Side-chain swaps in a minibinder against a Methanosarcina tetrapyrrole methylase domain

The target, a tetrapyrrole methylase domain-containing protein from an unclassified Methanosarcina, has the sequence: MVIFMGVKMLRRNTEELMKHGKDPKTPVAVIEKGTRPDQRVTVGTIADIADLAEERKVKAPAITVVGDVVRLHDILGEQLTGVEF

The starting minibinder, 77 residues long, is: SSERMLRAFYRIAPLLARQKHPFLAWMQDEEGKVLAAAAGRPPENPNAPFEVEVPEAEPGESEEEANRRIIEFLARA

Backbone model:
């Protein structure tokens, strides 16, 4: 039975990052359907992104980005639009 | 599909590197396996270009061992 494996692993991974000293307030984005017009980006922090992803029913496959670079909305949303692979 | 998302990852990571801000990134498939990861950080020599590092492959690892190695790589970067 697969129960939100992407979110479970996201939670495990973010917990491991905090265990190793990463700042829990560091911005995080989770990107579904990257480079497609229907791309969805969920933004939070290391501390809360797993809860947000669960609430939003984020589905794998997904890309997770951690860092202040997340604040550069154009890179995560608008610059990646429109290309089918 | 995971193949499409993996190609998306390879387009996104260089764009992140061009911003010259530290970042960690990884891509998970439908089963939770980490298929790709990258870390960008400023180099020790400030005159050198901004660096992007990827974790090295280890032959013979189970899927769980590889995921653990990759997250530990990200955690220490």
């Amino acid at each position: 039975m697969v129960i939100f494996m992407g979110v479970k692993m996201l939670r495990r991974n973010t917990e491991e990052l905090m265990k190793h000293g990463k700042d829990p307030k560091t911005p995080v984005a989770v990107i579904e359907k990257g480079t497609r017009p229907d791309q969805r980006v969920t933004v939070g922090t290391i501390a809360d992104i797993a809860d947000l992803a669960e609430e939003r029913k984020v589905k794998a496959p997904a890309i997770t980005v951690v860092g202040d670079v997340v604040r550069l909305h154009d890179i995560l949303g608008e610059q990646l639009t429109g290309v089918e692979f | 599909s995971s193949e499409r998302m993996l190609r998306a990852f390879y387009r996104i990571a260089p764009l992140l590197a061009r911003q010259k801000h530290p970042f960690l990134a990884w891509m998970q498939d439908e089963e939770g396996k980490v298929l790709a990861a990258a870390a960008g950080r400023p180099p020790e020599n400030p005159n050198a270009p901004f660096e992007v590092e990827v974790p090295e492959a280890e032959p013979g690892e189970s899927e769980e061992e590889a995921n653990r190695r990759i997250i530990e790589f990200l955690a220490r970067a």

At the site, the binder's first strand pairs with the target strand A62–V66 through backbone hydrogen bonds. The binder's first helix covers nonpolar target residues including I63, V65, V69 and L80, while its second lies against the target helix bearing N13, E16, L17 and H20. All structures and effects described here come from computer prediction, not measurement. Each design is compared with the parent sequence, meaning the best one up to that point.

1. H21I is expected to give a stronger binder. The histidine, in the loop after the binder's first helix, only grazes target V69, whereas isoleucine rests against both V69 and D68. A branched hydrocarbon probably covers this partly nonpolar surface better than a polar ring does. The swap enters the parent sequence.

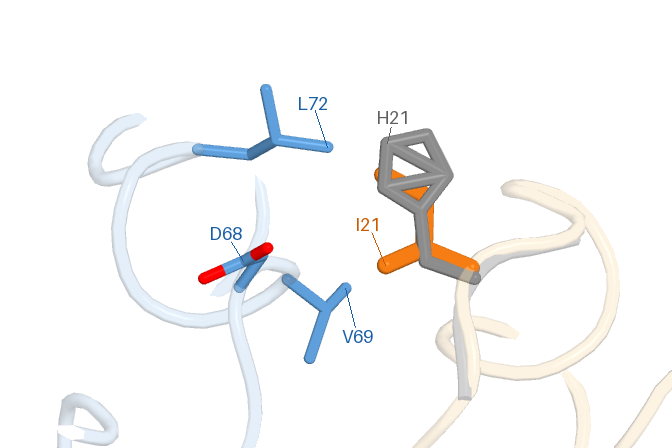
H21I beside target D68, V69 and L72, with the old side chain gray, the new one orange and target residues blue. Dashes in these pictures mark polar contacts in a single prediction; only those that persist from model to model count as bonds in the text.

2. S1D/Q19K is disfavored by the calculation. Binder residue 1 brushes target P61 in either form. In the first helix, Q19 lies against target V69, L72 and I75, and lysine loses I75. A charge may be unwelcome on this hydrophobic patch, although the effect cannot be separated from that of S1D. Neither swap is kept.

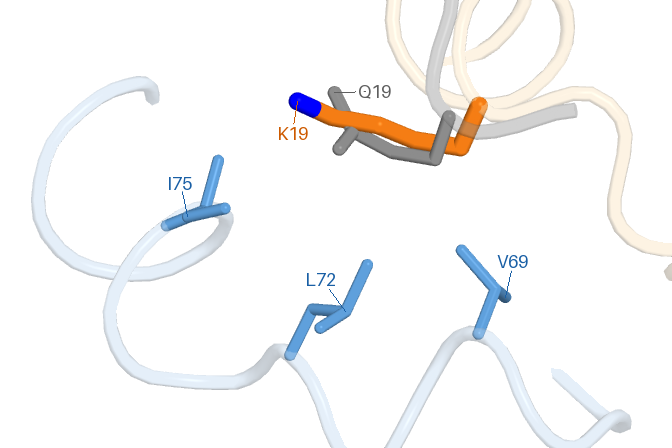
Q19K with target V69, L72 and I75.

3. A37G/E58R is predicted to stabilize the complex. Neither position, one in the binder's second strand and one in a loop, holds a steady contact with the target before or after. Elsewhere, binder M5 trades target K33 for F85, and binder R4 no longer sits near the like charge of target R36. The benefit may be indirect and cannot be assigned to either swap. Both are carried forward.

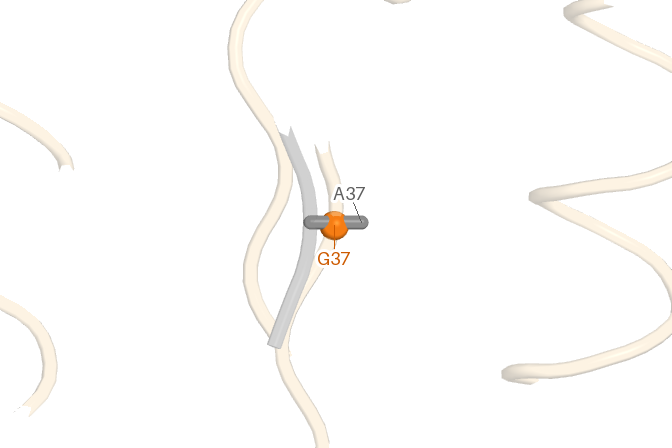
A37G, with no target residue near enough to be drawn.

4. L24K is expected to make a weaker binder. This residue of the first strand keeps its backbone hydrogen bond to target V66, but its side chain leaves target L17 for K22. Binder A75 also loses L17. Bringing a long, positively charged side chain up to another lysine plausibly accounts for the penalty, and leucine stays.

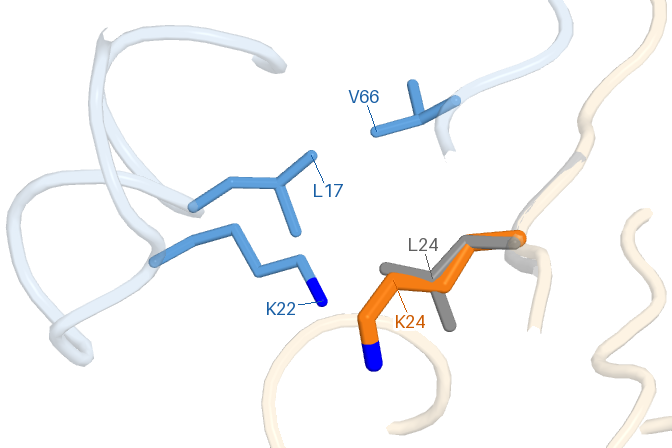
L24K with target L17, K22 and V66.

5. R11Y/D29V is predicted to destabilize the complex greatly. In the first helix, R11 only skims target V83 and E84, while tyrosine settles against L80, V83 and F85. Binder R4, M5 and A8 lose F85, R7 gains it, and R4 returns toward target R36. Strand position 29 stays in marginal contact with target A60 and P61. These contacts do not clearly explain so large a loss, or show which swap causes it. The pair is dropped.

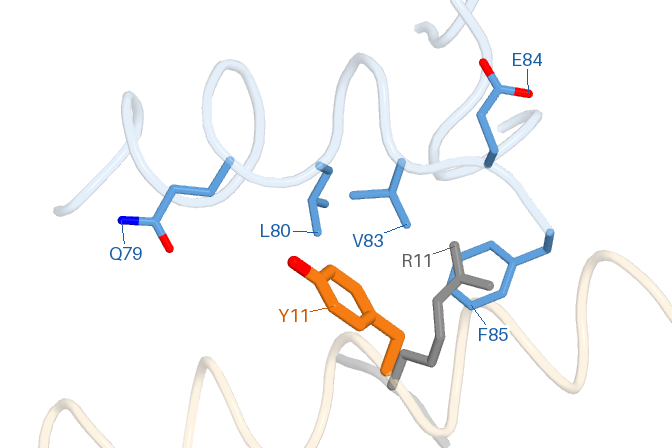
R11Y with target L80, V83, E84 and F85.

6. The calculation disfavors I71L/E72R, both in the second helix. Leucine meets target N13 and E16 just as isoleucine does. Arginine removes the like-charge pairing of binder E72 with target E16, but forms no salt bridge and merely brushes target H20. Binder R4 again approaches target R36. Relieving an apparent repulsion is not enough in this combination, and the parent sequence stands.

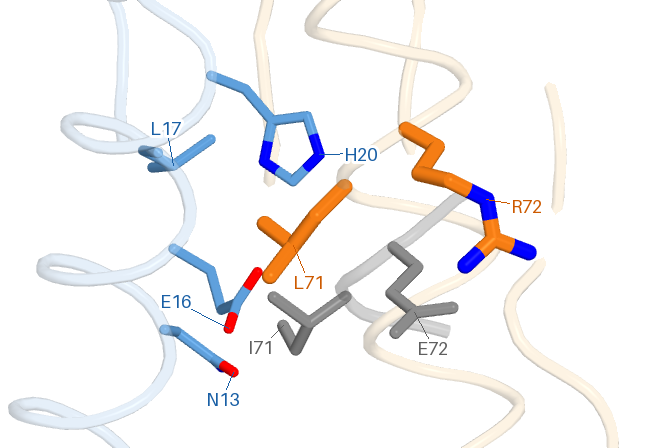
I71L/E72R with target N13, E16, L17 and H20.

7. L24V leaves predicted binding about the same. Valine keeps the backbone bond to target V66 and leans on that residue instead of L17. The L17 contact thus seems dispensable when the side chain stays compact and nonpolar. Binder R4, M5 and A8 lose target F85 here too, so that loss alone is unlikely to explain design 5. The swap is not adopted.

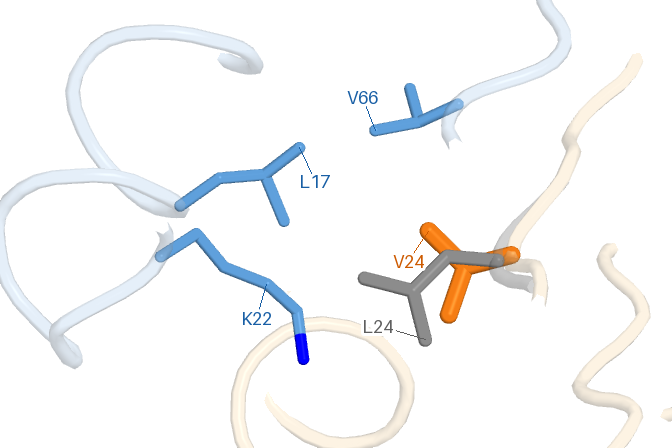
L24V with target L17, K22 and V66.

8. I12L/P55V is favored by the calculation. In the first helix, I12 touches target L80, and leucine reaches I63 and V83 as well. Position 55, in the third strand, has no steady target contact as either residue. Broader hydrophobic coverage could help, but so could an effect of valine on the binder's own strand, since it restores the backbone NH that proline lacks. Both swaps join the parent sequence.

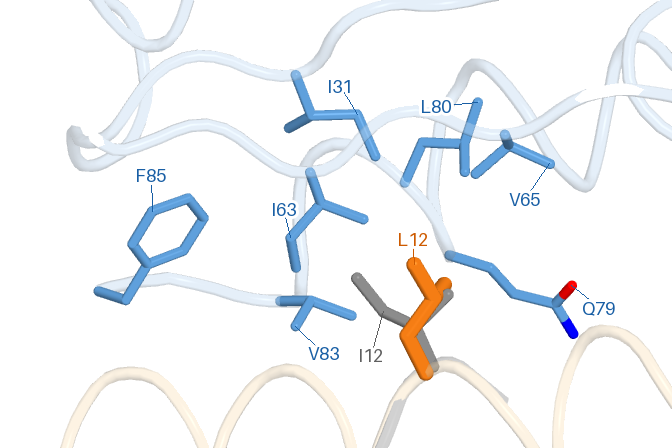
I12L with target I63, L80, V83 and neighboring residues.

9. With L12F, the complex is predicted to be about as stable as before. The ring retains target I63, L80 and V83 and extends to I31 and V65. This hydrophobic pocket apparently has room for an aromatic side chain, but the extra contact brings no clear gain. Leucine is retained.

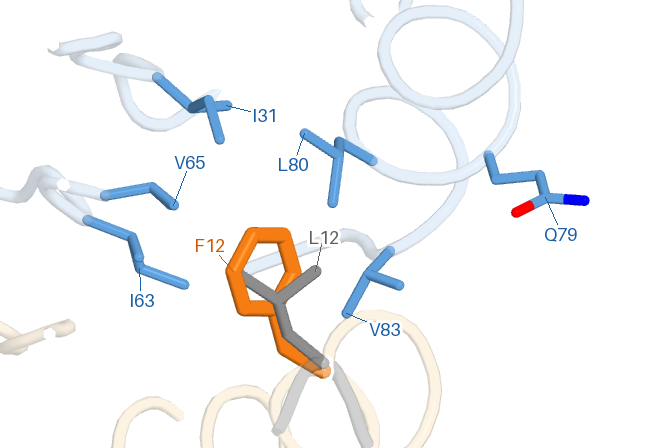
L12F with target I31, I63, V65, L80 and V83.

10. The reversion L12I is essentially neutral in the calculation. Isoleucine now touches the same target residues as leucine: I63, L80 and V83. The gain in design 8 therefore probably owes more to P55V than to I12L, even though V55 lies off the interface. The parent sequence keeps L12.

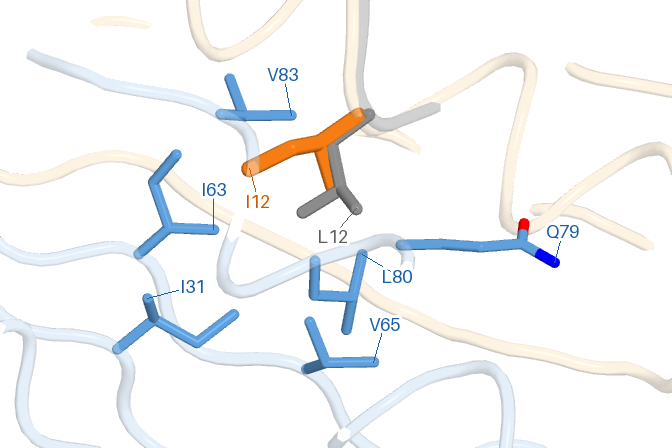
L12I with target I63, L80 and V83.

11. L24Y/E30W is expected to be a weaker binder. Tyrosine keeps the backbone bond to target V66, gives up L17, lies against V66 and K22, and hydrogen-bonds to K22. In the loop, tryptophan touches target P61 as glutamate does. Both lysine and tyrosine at position 24 reach K22, suggesting that long, polar-tipped side chains fit poorly, though E30W may be responsible here. Both swaps are discarded.

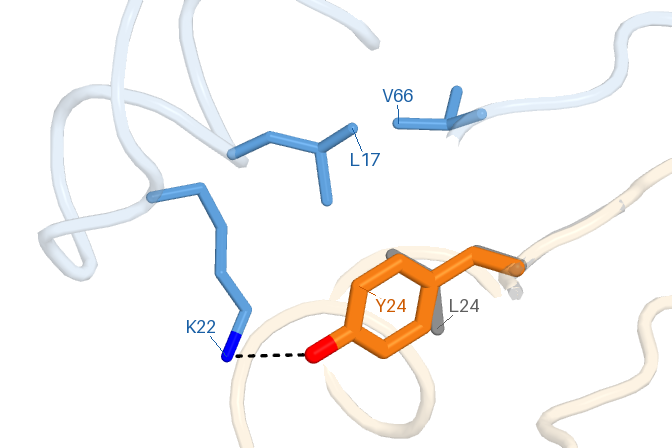
L24Y with target L17, K22 and V66.

12. Q19F is neither favored nor disfavored by the calculation. Phenylalanine preserves the contacts with target V69, L72 and I75 and adds Q79. Together with design 2, this suggests that the patch accepts uncharged side chains that reach I75, with no clear reward for added bulk. Glutamine remains.

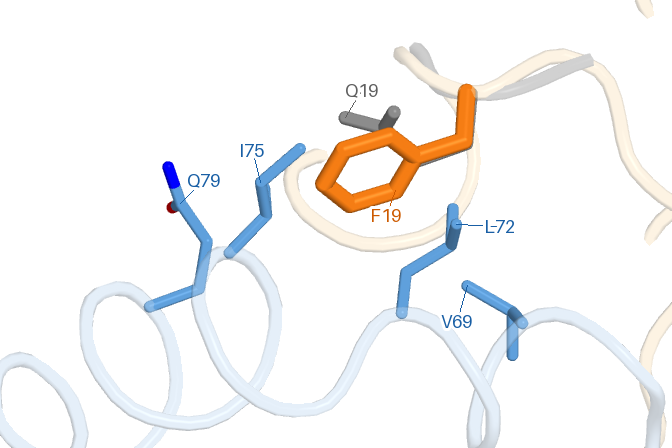
Q19F with target V69, L72, I75 and Q79.

13. I21V/M27I has little effect on predicted stability. The shorter valine holds target V69 but lets go of D68 and L72. On the first strand, isoleucine keeps target I63 while losing methionine's contacts with A62 and F85. Nonpolar cover of V69 and I63 may be what matters most at these positions. The parent sequence is unchanged.

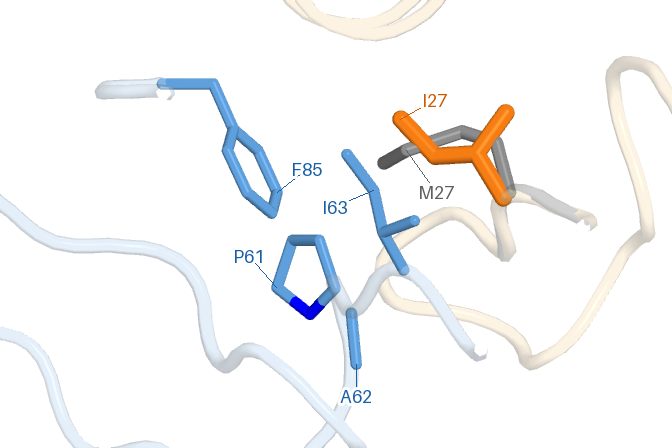
M27I with target P61, A62, I63 and F85.

14. Q28V/E31Q is expected to bind about as well as the parent sequence. Valine preserves the strand's backbone hydrogen bond to target A62 and adds side-chain contact there. Loop residue 31 goes from grazing target M5 to making a backbone hydrogen bond with target K8. The new contacts yield no net advantage, and the pair is set aside.

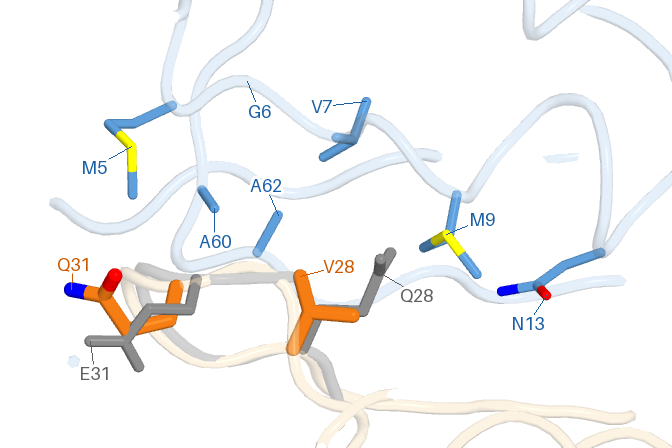
Q28V/E31Q with target M5, G6, A62 and nearby residues.

15. A77L makes no appreciable difference in the calculation. The binder's C-terminal residue has only glancing contact with target K22, whether alanine or leucine. The larger side chain probably finds little surface to bury, and it is not kept.

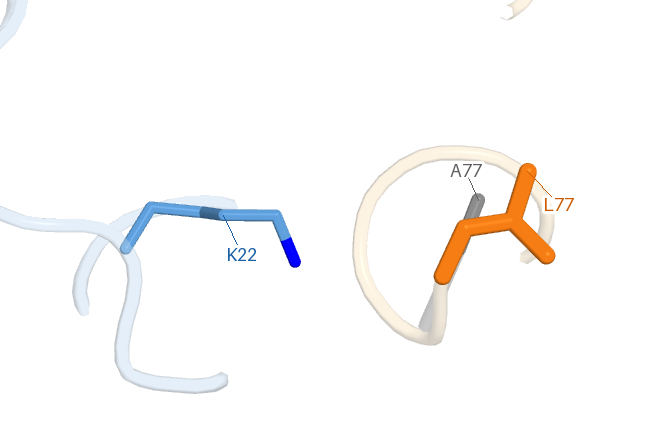
A77L with target K22.

16. For V34T, predicted binding is nearly unchanged. This loop valine sits at the fringe of target N13, and the similarly shaped threonine lightly touches both N13 and M9. Binder N67 gains a hydrogen bond to target N13, while binder A75 loses E16 and L17. A hydroxyl seems tolerated at this edge, but the swap is not retained.

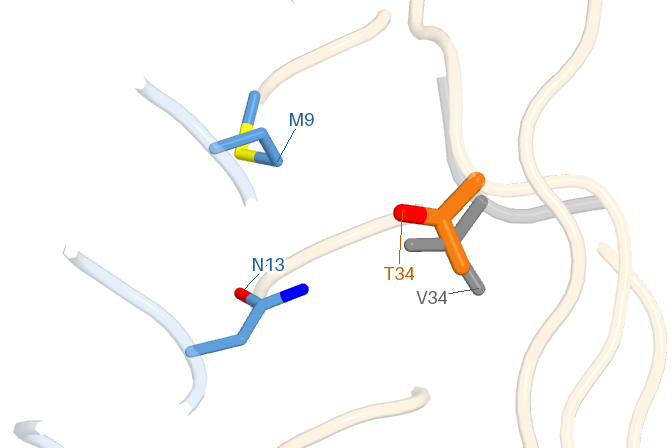
V34T with target M9 and N13.

The best sequence overall is design 8, which carries I12L/H21I/A37G/P55V/E58R. It has a confidently modelled interface and is expected to be a far stronger binder than the starting design: SSERMLRAFYRLAPLLARQKIPFLAWMQDEEGKVLAGAAGRPPENPNAPFEVEVVEARPGESEEEANRRIIEFLARA

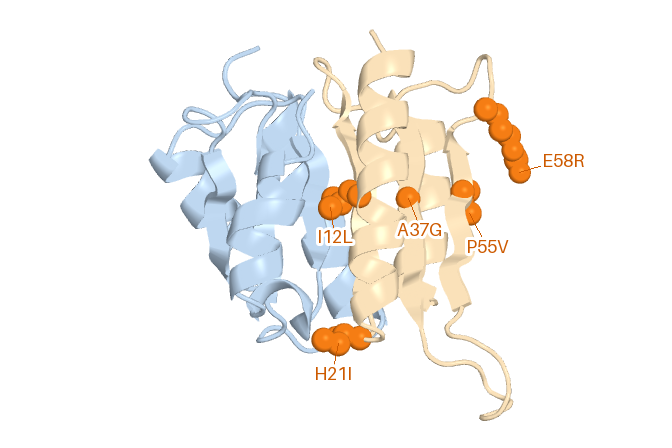
The whole final complex, with the target pale blue, the binder pale orange and side chains that differ from the start as orange spheres.

The predictions favor a binder that pairs a strand with this target and covers the hydrophobic surface alongside. Binder residues 24, 26 and 28 bond to the backbone of target V66, T64 and A62. Binder W26, F9 and L16 cover target L17, I63 and V65 respectively, and I71, A75 and R76 meet the target helix from N13 to H20. Of these, W26, F9, L16, A75 and R76 are never varied, so their preferences are untested.

The clearest single gain comes from a branched nonpolar residue at binder position 21, over target V69. Position 24 suits leucine or valine, position 12 accepts leucine, isoleucine or phenylalanine, and position 19 accepts glutamine or phenylalanine. The calculations also favor retaining G37, V55 and R58, which arrive in paired swaps and make no steady target contact. They argue against lysine at 24 and against the pairs S1D/Q19K, I71L/E72R, L24Y/E30W and especially R11Y/D29V. Added contact alone is a poor guide to predicted binding at this site.